Target: TenpIN family toxin of a type III toxin-antitoxin system, from Thomasclavelia.

Target sequence: MHDYEIKKLSEQFYKDYPHDQYQEILTKDGRSYDVVLFEIDYLADYYVCVPFRTEMKHNNGYKFKFSYRSRKYQSGLDFSQLVIVSKDDYIGESSTIDIDEYKEFEKQEDHIHKNLEKIYIWLC

Starting binder: MPDLRDIPIVFARDPETGDGPRLALLLPPDAAASFSRREMRAIARAAARRGLRVLWPAAVRGKLR

The two are predicted to dock like this:
Amino acid sequence: MHDYEIKKLSEQFYKDYPHDQYQEILTKDGRSYDVVLFEIDYLADYYVCVPFRTEMKHNNGYKFKFSYRSRKYQSGLDFSQLVIVSKDDYIGESSTIDIDEYKEFEKQEDHIHKNLEKIYIWLC
Amino acid sequence: MPDLRDIPIVFARDPETGDGPRLALLLPPDAAASFSRREMRAIARAAARRGLRVLWPAAVRGKLR
Repeated sequence: MHDYEIKKLSEQFYKDYPHDQYQEILTKDGRSYDVVLFEIDYLADYYVCVPFRTEMKHNNGYKFKFSYRSRKYQSGLDFSQLVIVSKDDYIGESSTIDIDEYKEFEKQEDHIHKNLEKIYIWLC
Repeated sequence: MPDLRDIPIVFARDPETGDGPRLALLLPPDAAASFSRREMRAIARAAARRGLRVLWPAAVRGKLR
């Protein structure tokens, strides 16, 4: 079973951490990105939010291989832009993504999750 | 002492050196705006002991010299 959700970061998150003060925070024309949200087993109150990108010009992430969009763009999940939050106030509404990307993600979820854990296992 | 659980963490490159990416505390702008340069350096050292960088809002980065 899946231990993930596809959502957006909330408006409250972007109010507290606006892009004009934090250029490192990913935004899309002033709108939030869709994210895959994982709960961390060791840190039950934390959520790891990984954004979907249309074009990743680097390899720190998972690039889709079988989606319609990946035929033209280097689309995927961008690990270099992840955010870790512990407040439910920063988790926004449910979102939808392209069905072919969802199906590919679903098949690769365990692999993606294990690679993500390598980044944040340091937190303890 | 700030509660680290309330502060988001991002995976980001060092904006000055380009090094990384590394996990960094994302300091809120209202808390960061009142710190002196000495206090900001002390916060950065405390975060580094835990393996974290501190990302300051752009408005206060000019205080880091």

Every structure and every binding result on this page was computed; none was measured.

## Design 1: L27A

Leu27 sits in a binder loop. In the starting design, its backbone hydrogen-bonded to the target's Tyr22. The swap trimmed the side chain to a single methyl group.

If L27A was introduced, the predicted verdict for binding was impairment, and a large one. The starting design stayed the best so far. The modelled complex was too uncertain to give new contacts. The known contact doesn't explain the drop, since alanine has a backbone that could form the same bond.

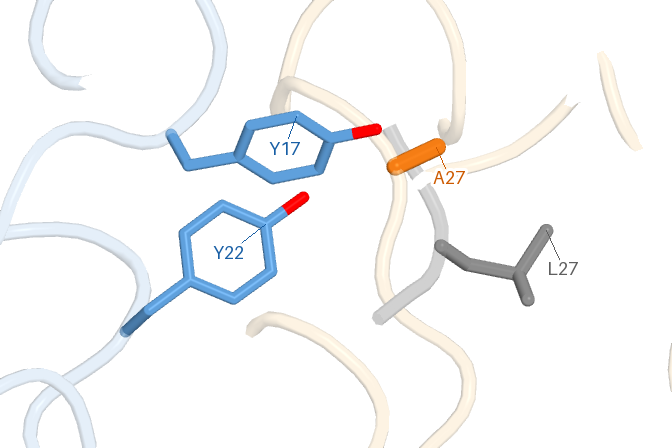
Close-up of L27A laid onto the earlier design's pose, with the old side chain in gray, the new one in orange and the target's Tyr17 and Tyr22 in blue. Here and below, any dashes link polar atoms that lie close in one sampled model; the discussion ignores those that don't recur across predictions.

## Design 2: D6E

Asp6, in a loop near the start of the binder, lay against the target's Lys87. Glutamate carries the same negative charge on a side chain one carbon longer.

D6E was predicted to make the binder more potent than the best design so far, by a clear margin, and it was carried forward. Glu6 itself had no steady contact with the target in the model. The gains were elsewhere: binder Leu26 reached the target's Phe13, Pro29 reached Gln21 and Leu55 reached Tyr22. Those extra contacts may account for the improvement, though how the swap led to them is unclear.

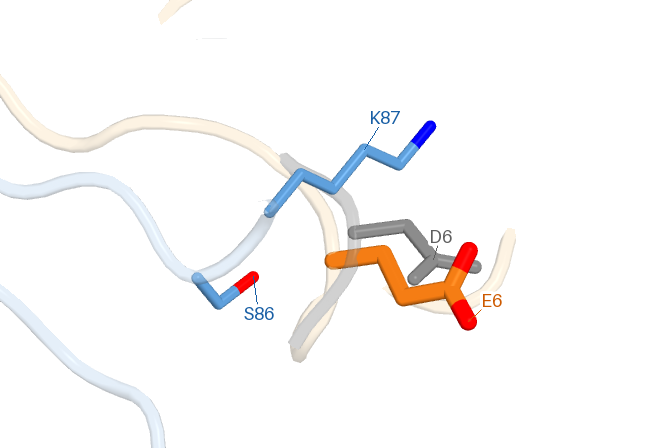
Close-up of D6E, with the target's Ser86 and Lys87.

## Design 3: P28I

Pro28 is a loop residue just before the binder's first helix, and it rested on the target's Tyr17. Isoleucine is also nonpolar, but bulkier and without proline's ring.

For binding to the target, P28I was predicted to be strongly detrimental, and it was dropped. Ile28 still touched Tyr17 and added Asp16, but the whole binder shifted in the model. Binder Pro8 lost the target's Tyr17 and Tyr90, and Ile9 lost its backbone pairing with Ile84. The damage probably came from those distant losses, not from the contact at position 28.

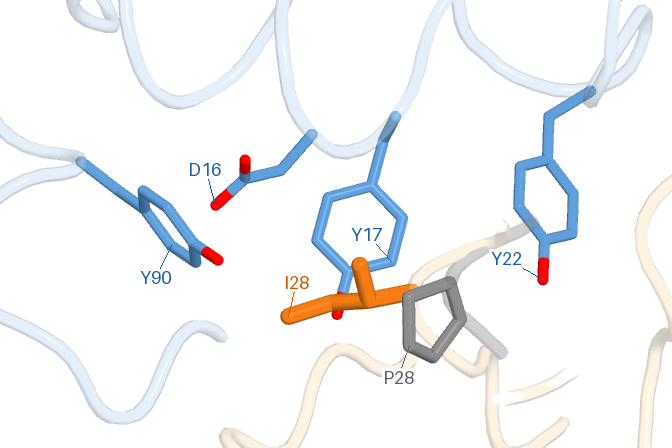
Close-up of P28I, with the target's Asp16, Tyr17, Tyr22 and Tyr90.

## Design 4: P15L

Pro15, in a loop after the binder's first strand, touched the target's Glu24. The swap put a longer, more flexible nonpolar side chain there.

P15L was predicted to be neutral for binding, about level with the best design so far, which was kept. Leu15 held on to Glu24 and also touched Gln23. Both neighbors are polar, so a nonpolar side chain probably had little to gain from the extra reach.

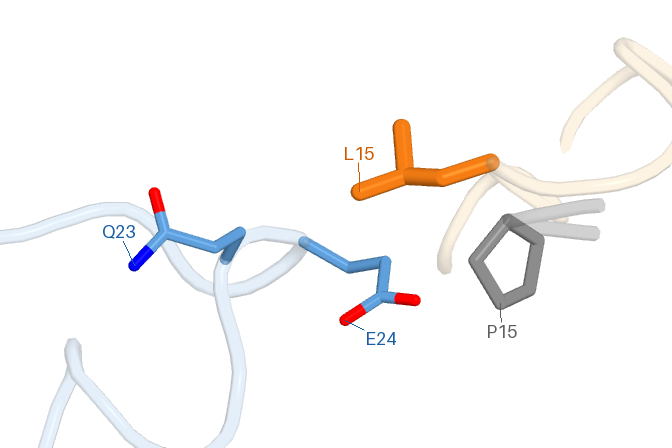
Close-up of P15L, with the target's Gln23 and Glu24.

## Design 5: P8M

Pro8 is a loop residue leading into the binder's first strand. It sat against the target's Tyr17, Val85 and Tyr90. Methionine is nonpolar too, but long and flexible where proline is compact.

With P8M introduced, the computed verdict for binding was a large impairment, and the best design so far was unchanged. No reliable placement came out of the model, so the new contacts can't be read. Because polarity hardly changed, the shape of the side chain is the likelier problem.

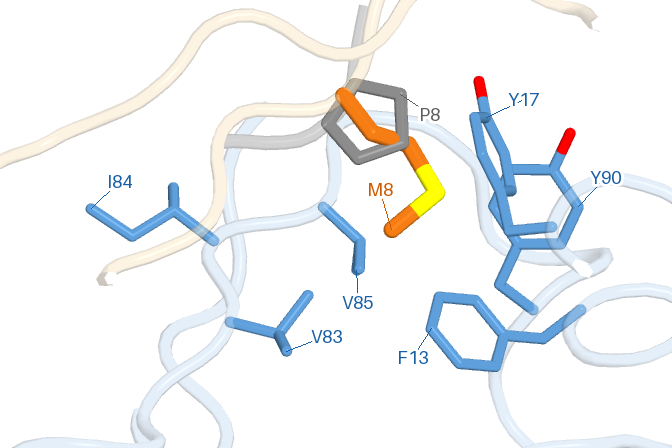
Close-up of P8M, with the target's Phe13, Tyr17, Val83, Ile84, Val85 and Tyr90.

## Design 6: P28M

This swap returned to Pro28 and its contact with the target's Tyr17, this time with an unbranched, flexible side chain.

P28M was expected to leave the binder much less potent than the best design so far, and it wasn't kept. The modelled pose was again too uncertain to interpret. Ile28 had kept its touch on Tyr17 and fared badly as well, so a nonpolar side chain of good size doesn't seem to be enough here.

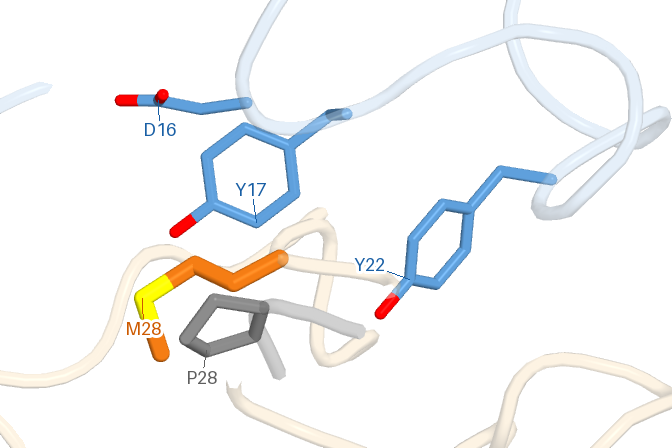
Close-up of P28M laid onto the earlier design's pose, with the target's Asp16, Tyr17 and Tyr22.

## Design 7: F11S/A12H

Both residues lie in the binder's first strand. Phe11 covered the target's Ser80, Leu82 and Ile119, and its backbone paired with Leu82. Ala12 had no steady contact. The swaps put a small polar residue at 11 and a larger, polar ring at 12.

For binding to the target, F11S/A12H was predicted to be detrimental, though not drastically, and the pair was set aside. Ser11 kept the backbone pairing and its side chain hydrogen-bonded to the backbone of Ser80, but Ile119 was lost. His12 touched Ile25, while binder Pro15 let go of Glu24. Serine probably offers too little nonpolar surface for Leu82 and Ile119, although the model can't separate the two swaps.

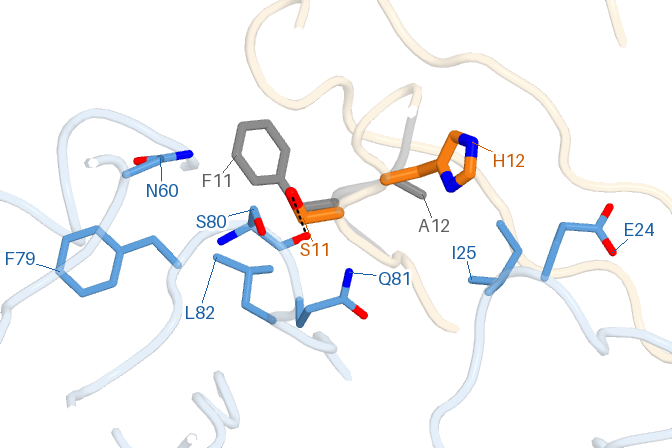
Close-up of F11S/A12H, with the target's Glu24, Ile25, Asn60, Phe79, Ser80, Gln81 and Leu82.

## Design 8: A12S

Here Ala12, still without a steady target contact, was changed alone. Serine is only slightly larger but adds a hydroxyl group.

A12S was predicted to be unfavorable for binding, by a clear but not large margin, so Ala12 stayed. Ser12 did touch the target's Glu24, and its backbone paired with Ser80. Against that, binder Pro15 lost Glu24 and Leu55 lost Tyr22. The lost nonpolar contact with Tyr22 may have outweighed the local gains.

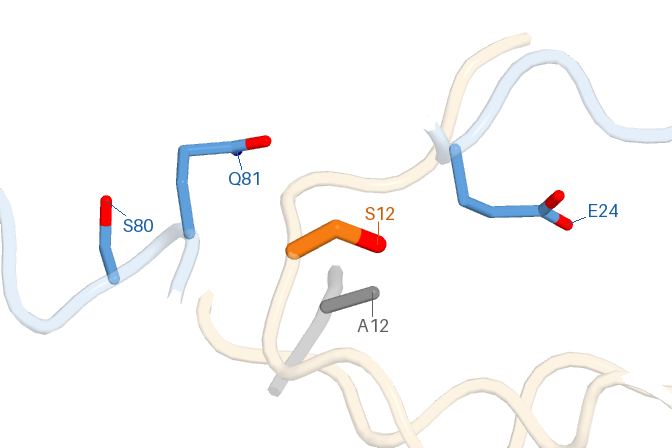
Close-up of A12S, with the target's Glu24, Ser80 and Gln81.

## Design 9: L26I/L27V

These neighbors share a binder loop. Leu26 was in touch with the target's Phe13, Tyr17, Tyr22 and Ile25, and its backbone hydrogen-bonded to Tyr17. The backbone of Leu27 bonded to Tyr22. Both replacements are nonpolar, with the branch closer to the backbone.

If L26I/L27V was introduced, the predicted verdict was a severe impairment, and both leucines were retained. The model gave no dependable pose. Since the pair stayed nonpolar, side-chain shape is a plausible cause, but the result doesn't show which position mattered more.

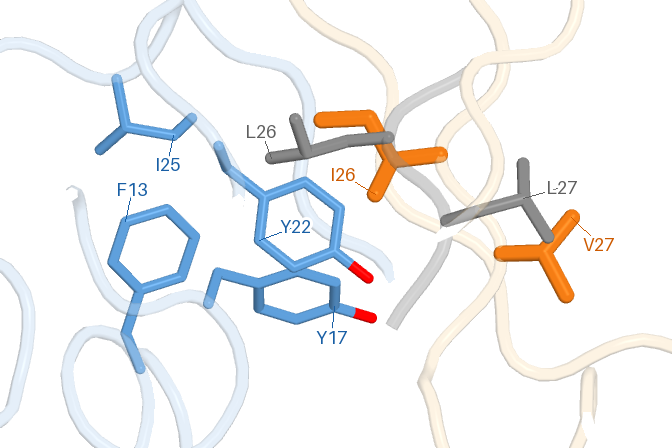
Close-up of L26I/L27V, with the target's Phe13, Tyr17, Tyr22 and Ile25.

## Design 10: P28V/L55A

Pro28 touched the target's Tyr17, and Leu55, in a loop late in the chain, touched Tyr22 and Glu24. Valine is a small branched side chain, and alanine removes most of leucine's bulk.

P28V/L55A was modelled as far less potent than the best design so far, which remained in place. The complex couldn't be placed with confidence. Alanine's smaller nonpolar surface would be expected to weaken the contact with Tyr22, but the share of each swap is unknown.

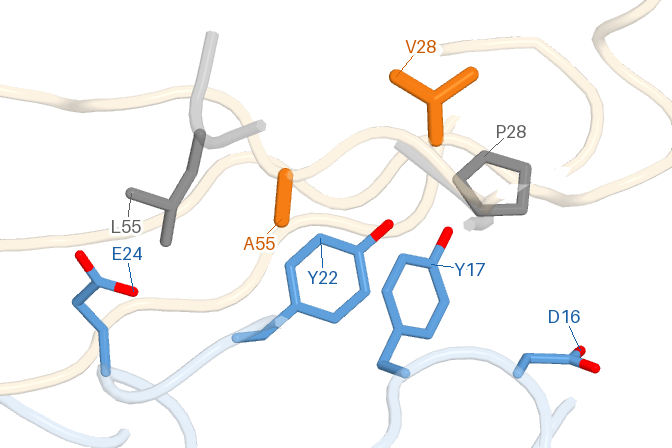
Close-up of P28V/L55A, with the target's Asp16, Tyr17, Tyr22 and Glu24.

## Design 11: L27W

Leu27 came up again, its backbone still bonded to the target's Tyr22. Tryptophan is the largest side chain available, flat and aromatic.

For binding to the target, L27W was predicted to be highly detrimental, and it was rejected. Trp27 kept the backbone bond. Binder Phe11 gained Ile84, Arg13 gained Ser80 and Pro21 gained Ile119. In exchange, the backbone bond from Arg5 to Tyr46 disappeared, as did Phe11's contact with Ser80 and Leu26's with Phe13. The bulk of tryptophan may have disturbed its surroundings, but the contacts alone don't account for so large a drop.

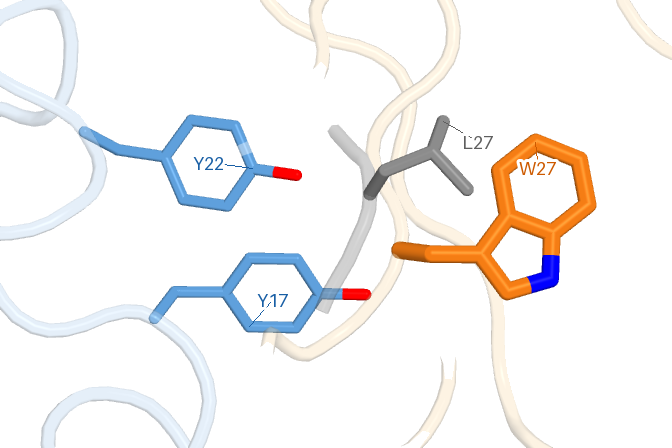
Close-up of L27W, with the target's Tyr17 and Tyr22.

## Design 12: R5Q/E6V

Both positions are in the loop before the binder's first strand. The backbone of Arg5 hydrogen-bonded to the target's Tyr46, while Glu6 had no steady contact. The swaps removed a positive and a negative charge.

R5Q/E6V was predicted to be very unfavorable for binding, and neither swap was carried forward. The pose was too poorly defined to show new contacts. Losing the acidic charge in the neighborhood of the target's Lys87 may have hurt, but the loss of Arg5 could matter just as much.

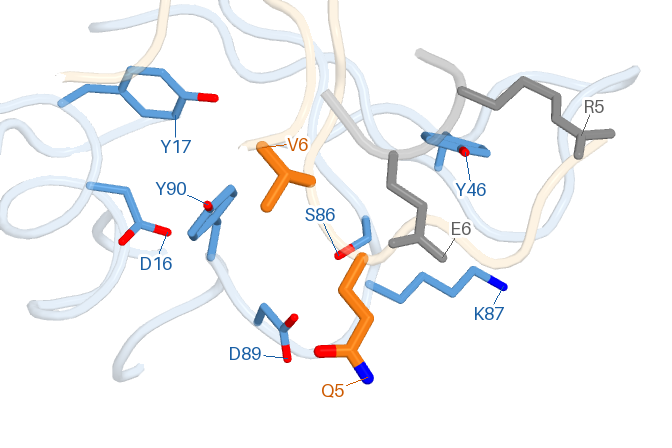
Close-up of R5Q/E6V, with the target's Asp16, Tyr17, Tyr46, Ser86, Lys87, Asp89 and Tyr90.

## Design 13: P57I

Pro57, in a loop near the end of the binder, lay against the target's Gln21 and Tyr22. Isoleucine keeps the position nonpolar but changes its shape.

With P57I introduced, the expected verdict for binding was a large impairment, so Pro57 was kept. No trustworthy pose was available for comparison. As at Pro8, the swap exchanged one nonpolar residue for another, which points to shape more than polarity.

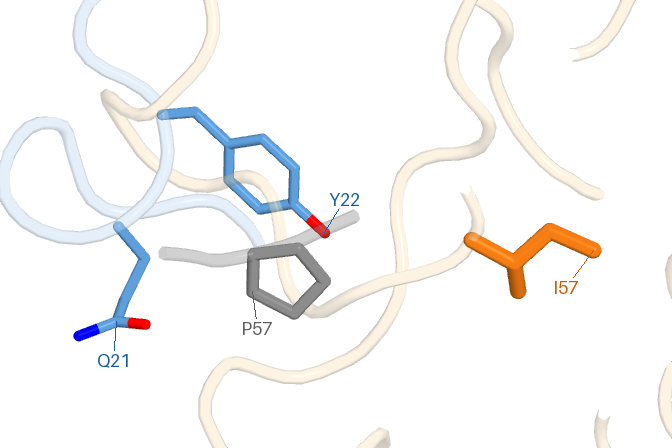
Close-up of P57I laid onto the earlier design's pose, with the target's Gln21 and Tyr22.

## Design 14: R5V/A12L

Arg5 offered its backbone to the target's Tyr46, and Ala12 had no steady contact. Valine is shorter than arginine and uncharged, and leucine is much larger than alanine.

R5V/A12L was predicted to make the binder much less potent than the best design so far, which stayed as it was. The modelled placement was unreliable. Histidine, serine and now leucine at position 12 had all come with a poorer prediction, so room there may be limited, though the loss of Arg5 clouds this case.

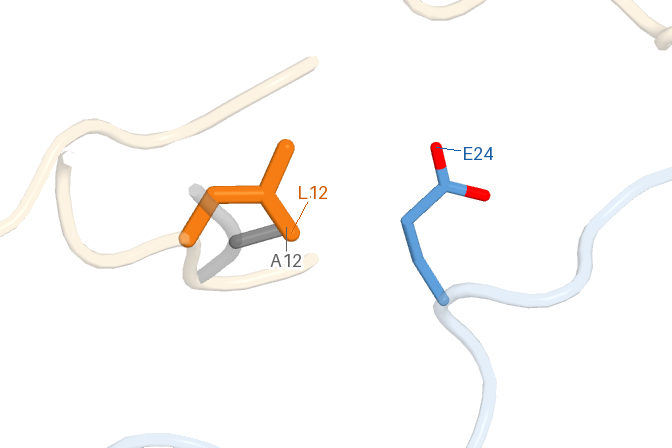
Close-up of A12L from the R5V/A12L design, with the target's Glu24.

## Design 15: L55R

Leu55 touched the target's Tyr22 and Glu24. Arginine is longer and positively charged, so on paper it could pair with Glu24.

For binding to the target, L55R was computed to be strongly detrimental, and the leucine stayed. The model settled on no clear pose, so a new salt bridge can't be claimed. The charged side chain was probably a poor substitute for leucine's nonpolar surface beside Tyr22.

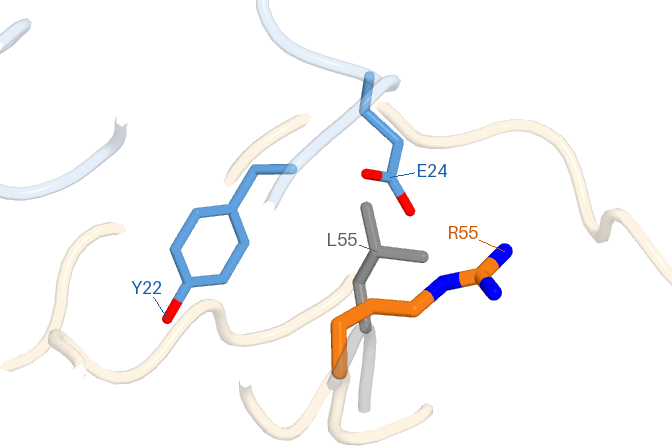
Close-up of L55R, with the target's Tyr22 and Glu24.

## Design 16: E6D/L27P

Glu6 had no steady contact, and the backbone of Leu27 bonded to the target's Tyr22. The first swap restored the aspartate of the starting design, and the second introduced a compact ring.

E6D/L27P was predicted to be unfavorable for binding, by a clear margin but not a large one, and the best design so far held its place. Pro27 kept the backbone bond to Tyr22, and Asp6 made no steady contact. Binder Leu26 lost Phe13, Leu55 lost Tyr22 and Pro15 lost Glu24. The first two contacts had appeared with D6E, so undoing that swap may be part of the cost.

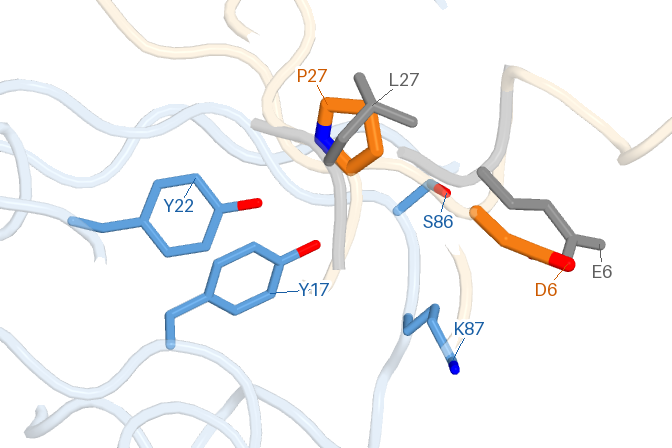
Close-up of E6D/L27P, with the target's Tyr17, Tyr22, Ser86 and Lys87.

## Design 17: P8V/P57H

Pro8 touched the target's Tyr17, Val85 and Tyr90, and Pro57 touched Gln21 and Tyr22. Valine is nonpolar and compact, while histidine is a larger, polar ring.

If P8V/P57H was introduced, the predicted verdict was a large impairment, and both prolines were kept. The pose was again not reliable enough to read. Each position had already done badly with another nonpolar residue, so proline's own shape may matter at one or both.

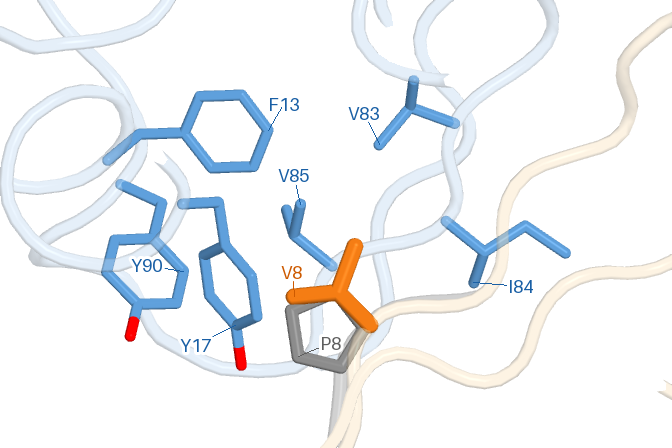
Close-up of P8V from the P8V/P57H design, with the target's Phe13, Tyr17, Val83, Ile84, Val85 and Tyr90.

## Design 18: F11L/A58R

Phe11 covered the target's Ser80, Leu82 and Ile119 and paired through its backbone with Leu82. Ala58, in a late loop, touched Gln21 and bonded to it through its backbone. Leucine is nonpolar but not aromatic, and arginine is long and positively charged.

F11L/A58R was predicted to make the binder more potent than the best design so far, by a clear margin, and it became the new best. Leu11 kept all three side-chain neighbors, though its backbone pairing was no longer seen. Arg58 kept the contacts with Gln21, and Pro15 lost Glu24. Leucine evidently still supplied nonpolar surface for Leu82 and Ile119, but nothing in the contacts explains the gain or divides it between the swaps.

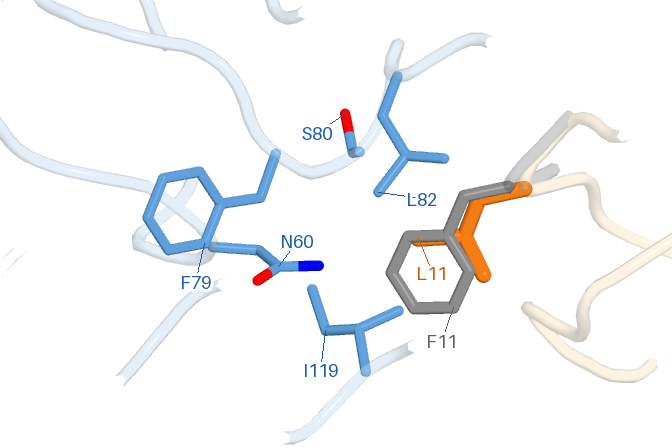
Close-up of F11L from the F11L/A58R design, with the target's Asn60, Phe79, Ser80, Leu82 and Ile119.

## Design 19: I7W/L27P

Ile7, in the loop before the first strand, had no steady target contact. The backbone of Leu27 bonded to the target's Tyr22. The swaps placed a large aromatic side chain at 7 and proline at 27.

For binding to the target, I7W/L27P was predicted to be highly beneficial, and it was carried forward. Trp7 made only a light contact with Tyr17, and Pro27 kept the bond to Tyr22. Elsewhere, binder Glu6 now met Lys87, Pro29 reached Tyr17, and the backbone of Leu55 bonded to Tyr22, while Leu26 lost Phe13. An aromatic residue near Tyr17 may have helped, but the swaps weren't tested apart.

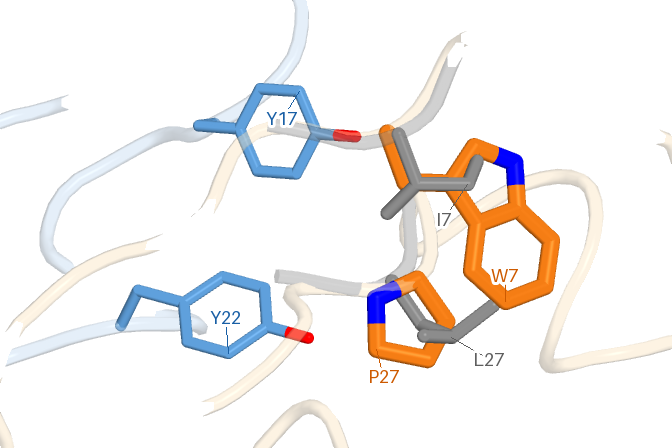
Close-up of I7W/L27P, with the target's Tyr17 and Tyr22.

## The final design

The last design was also the best overall, predicted to bind far better than the starting one. It carries D6E, I7W, F11L, L27P and A58R.

Final binder: MPDLREWPIVLARDPETGDGPRLALLPPPDAAASFSRREMRAIARAAARRGLRVLWPRAVRGKLR

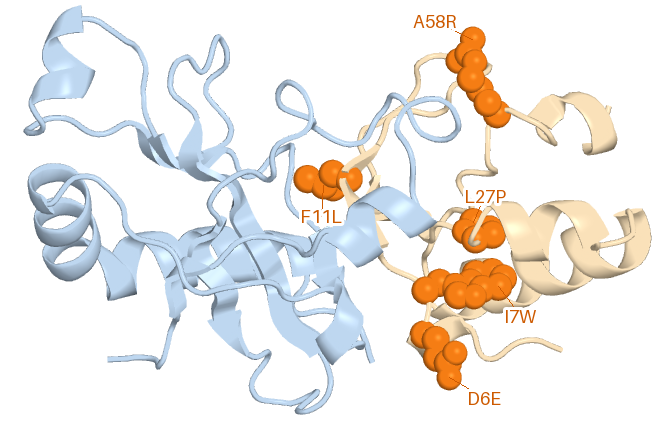
The whole final complex, with the target in pale blue, the binder in pale orange and the side chains that differ from the start as orange spheres.

## What this target wants from a binder

The predictions favor compact prolines at three places: Pro8 against the target's Phe13, Tyr17, Val85 and Tyr90; Pro28 against Tyr17; and Pro57 against Gln21 and Tyr22. Every replacement tried there was predicted to be much worse, including nonpolar ones, though some came paired with another swap.

Leucine is favored at 55, beside Tyr22 and Glu24, where arginine did badly and alanine failed as part of a pair. Leu26, among Tyr17, Tyr22 and Ile25, is also best left alone, although its only test was a paired one. Position 11 needs a nonpolar side chain for Leu82 and Ile119: leucine was accepted, while serine was part of a poorer design. Position 12 is best kept as small as alanine.

Near Lys87, an acidic residue at 6 is favored, with glutamate ahead of aspartate. Arg5 is worth keeping, though it was never changed alone. Position 27 is harder to read. Alanine and tryptophan did badly, while proline appeared in one poorer design and in the best one, so its value may depend on what surrounds it. Tryptophan at 7 and arginine at 58 came only in successful pairs and remain promising but unproven.

Several contacts were never tested by a swap: the backbone pairing of Ile9 with Ile84, Leu23 against Ile119, Tyr120, Trp122 and Leu123, the backbone bond from Ala59 to Gln21, and the salt bridge from Arg61 to Glu24. The final model relies on all of them, so the cautious choice is to preserve them.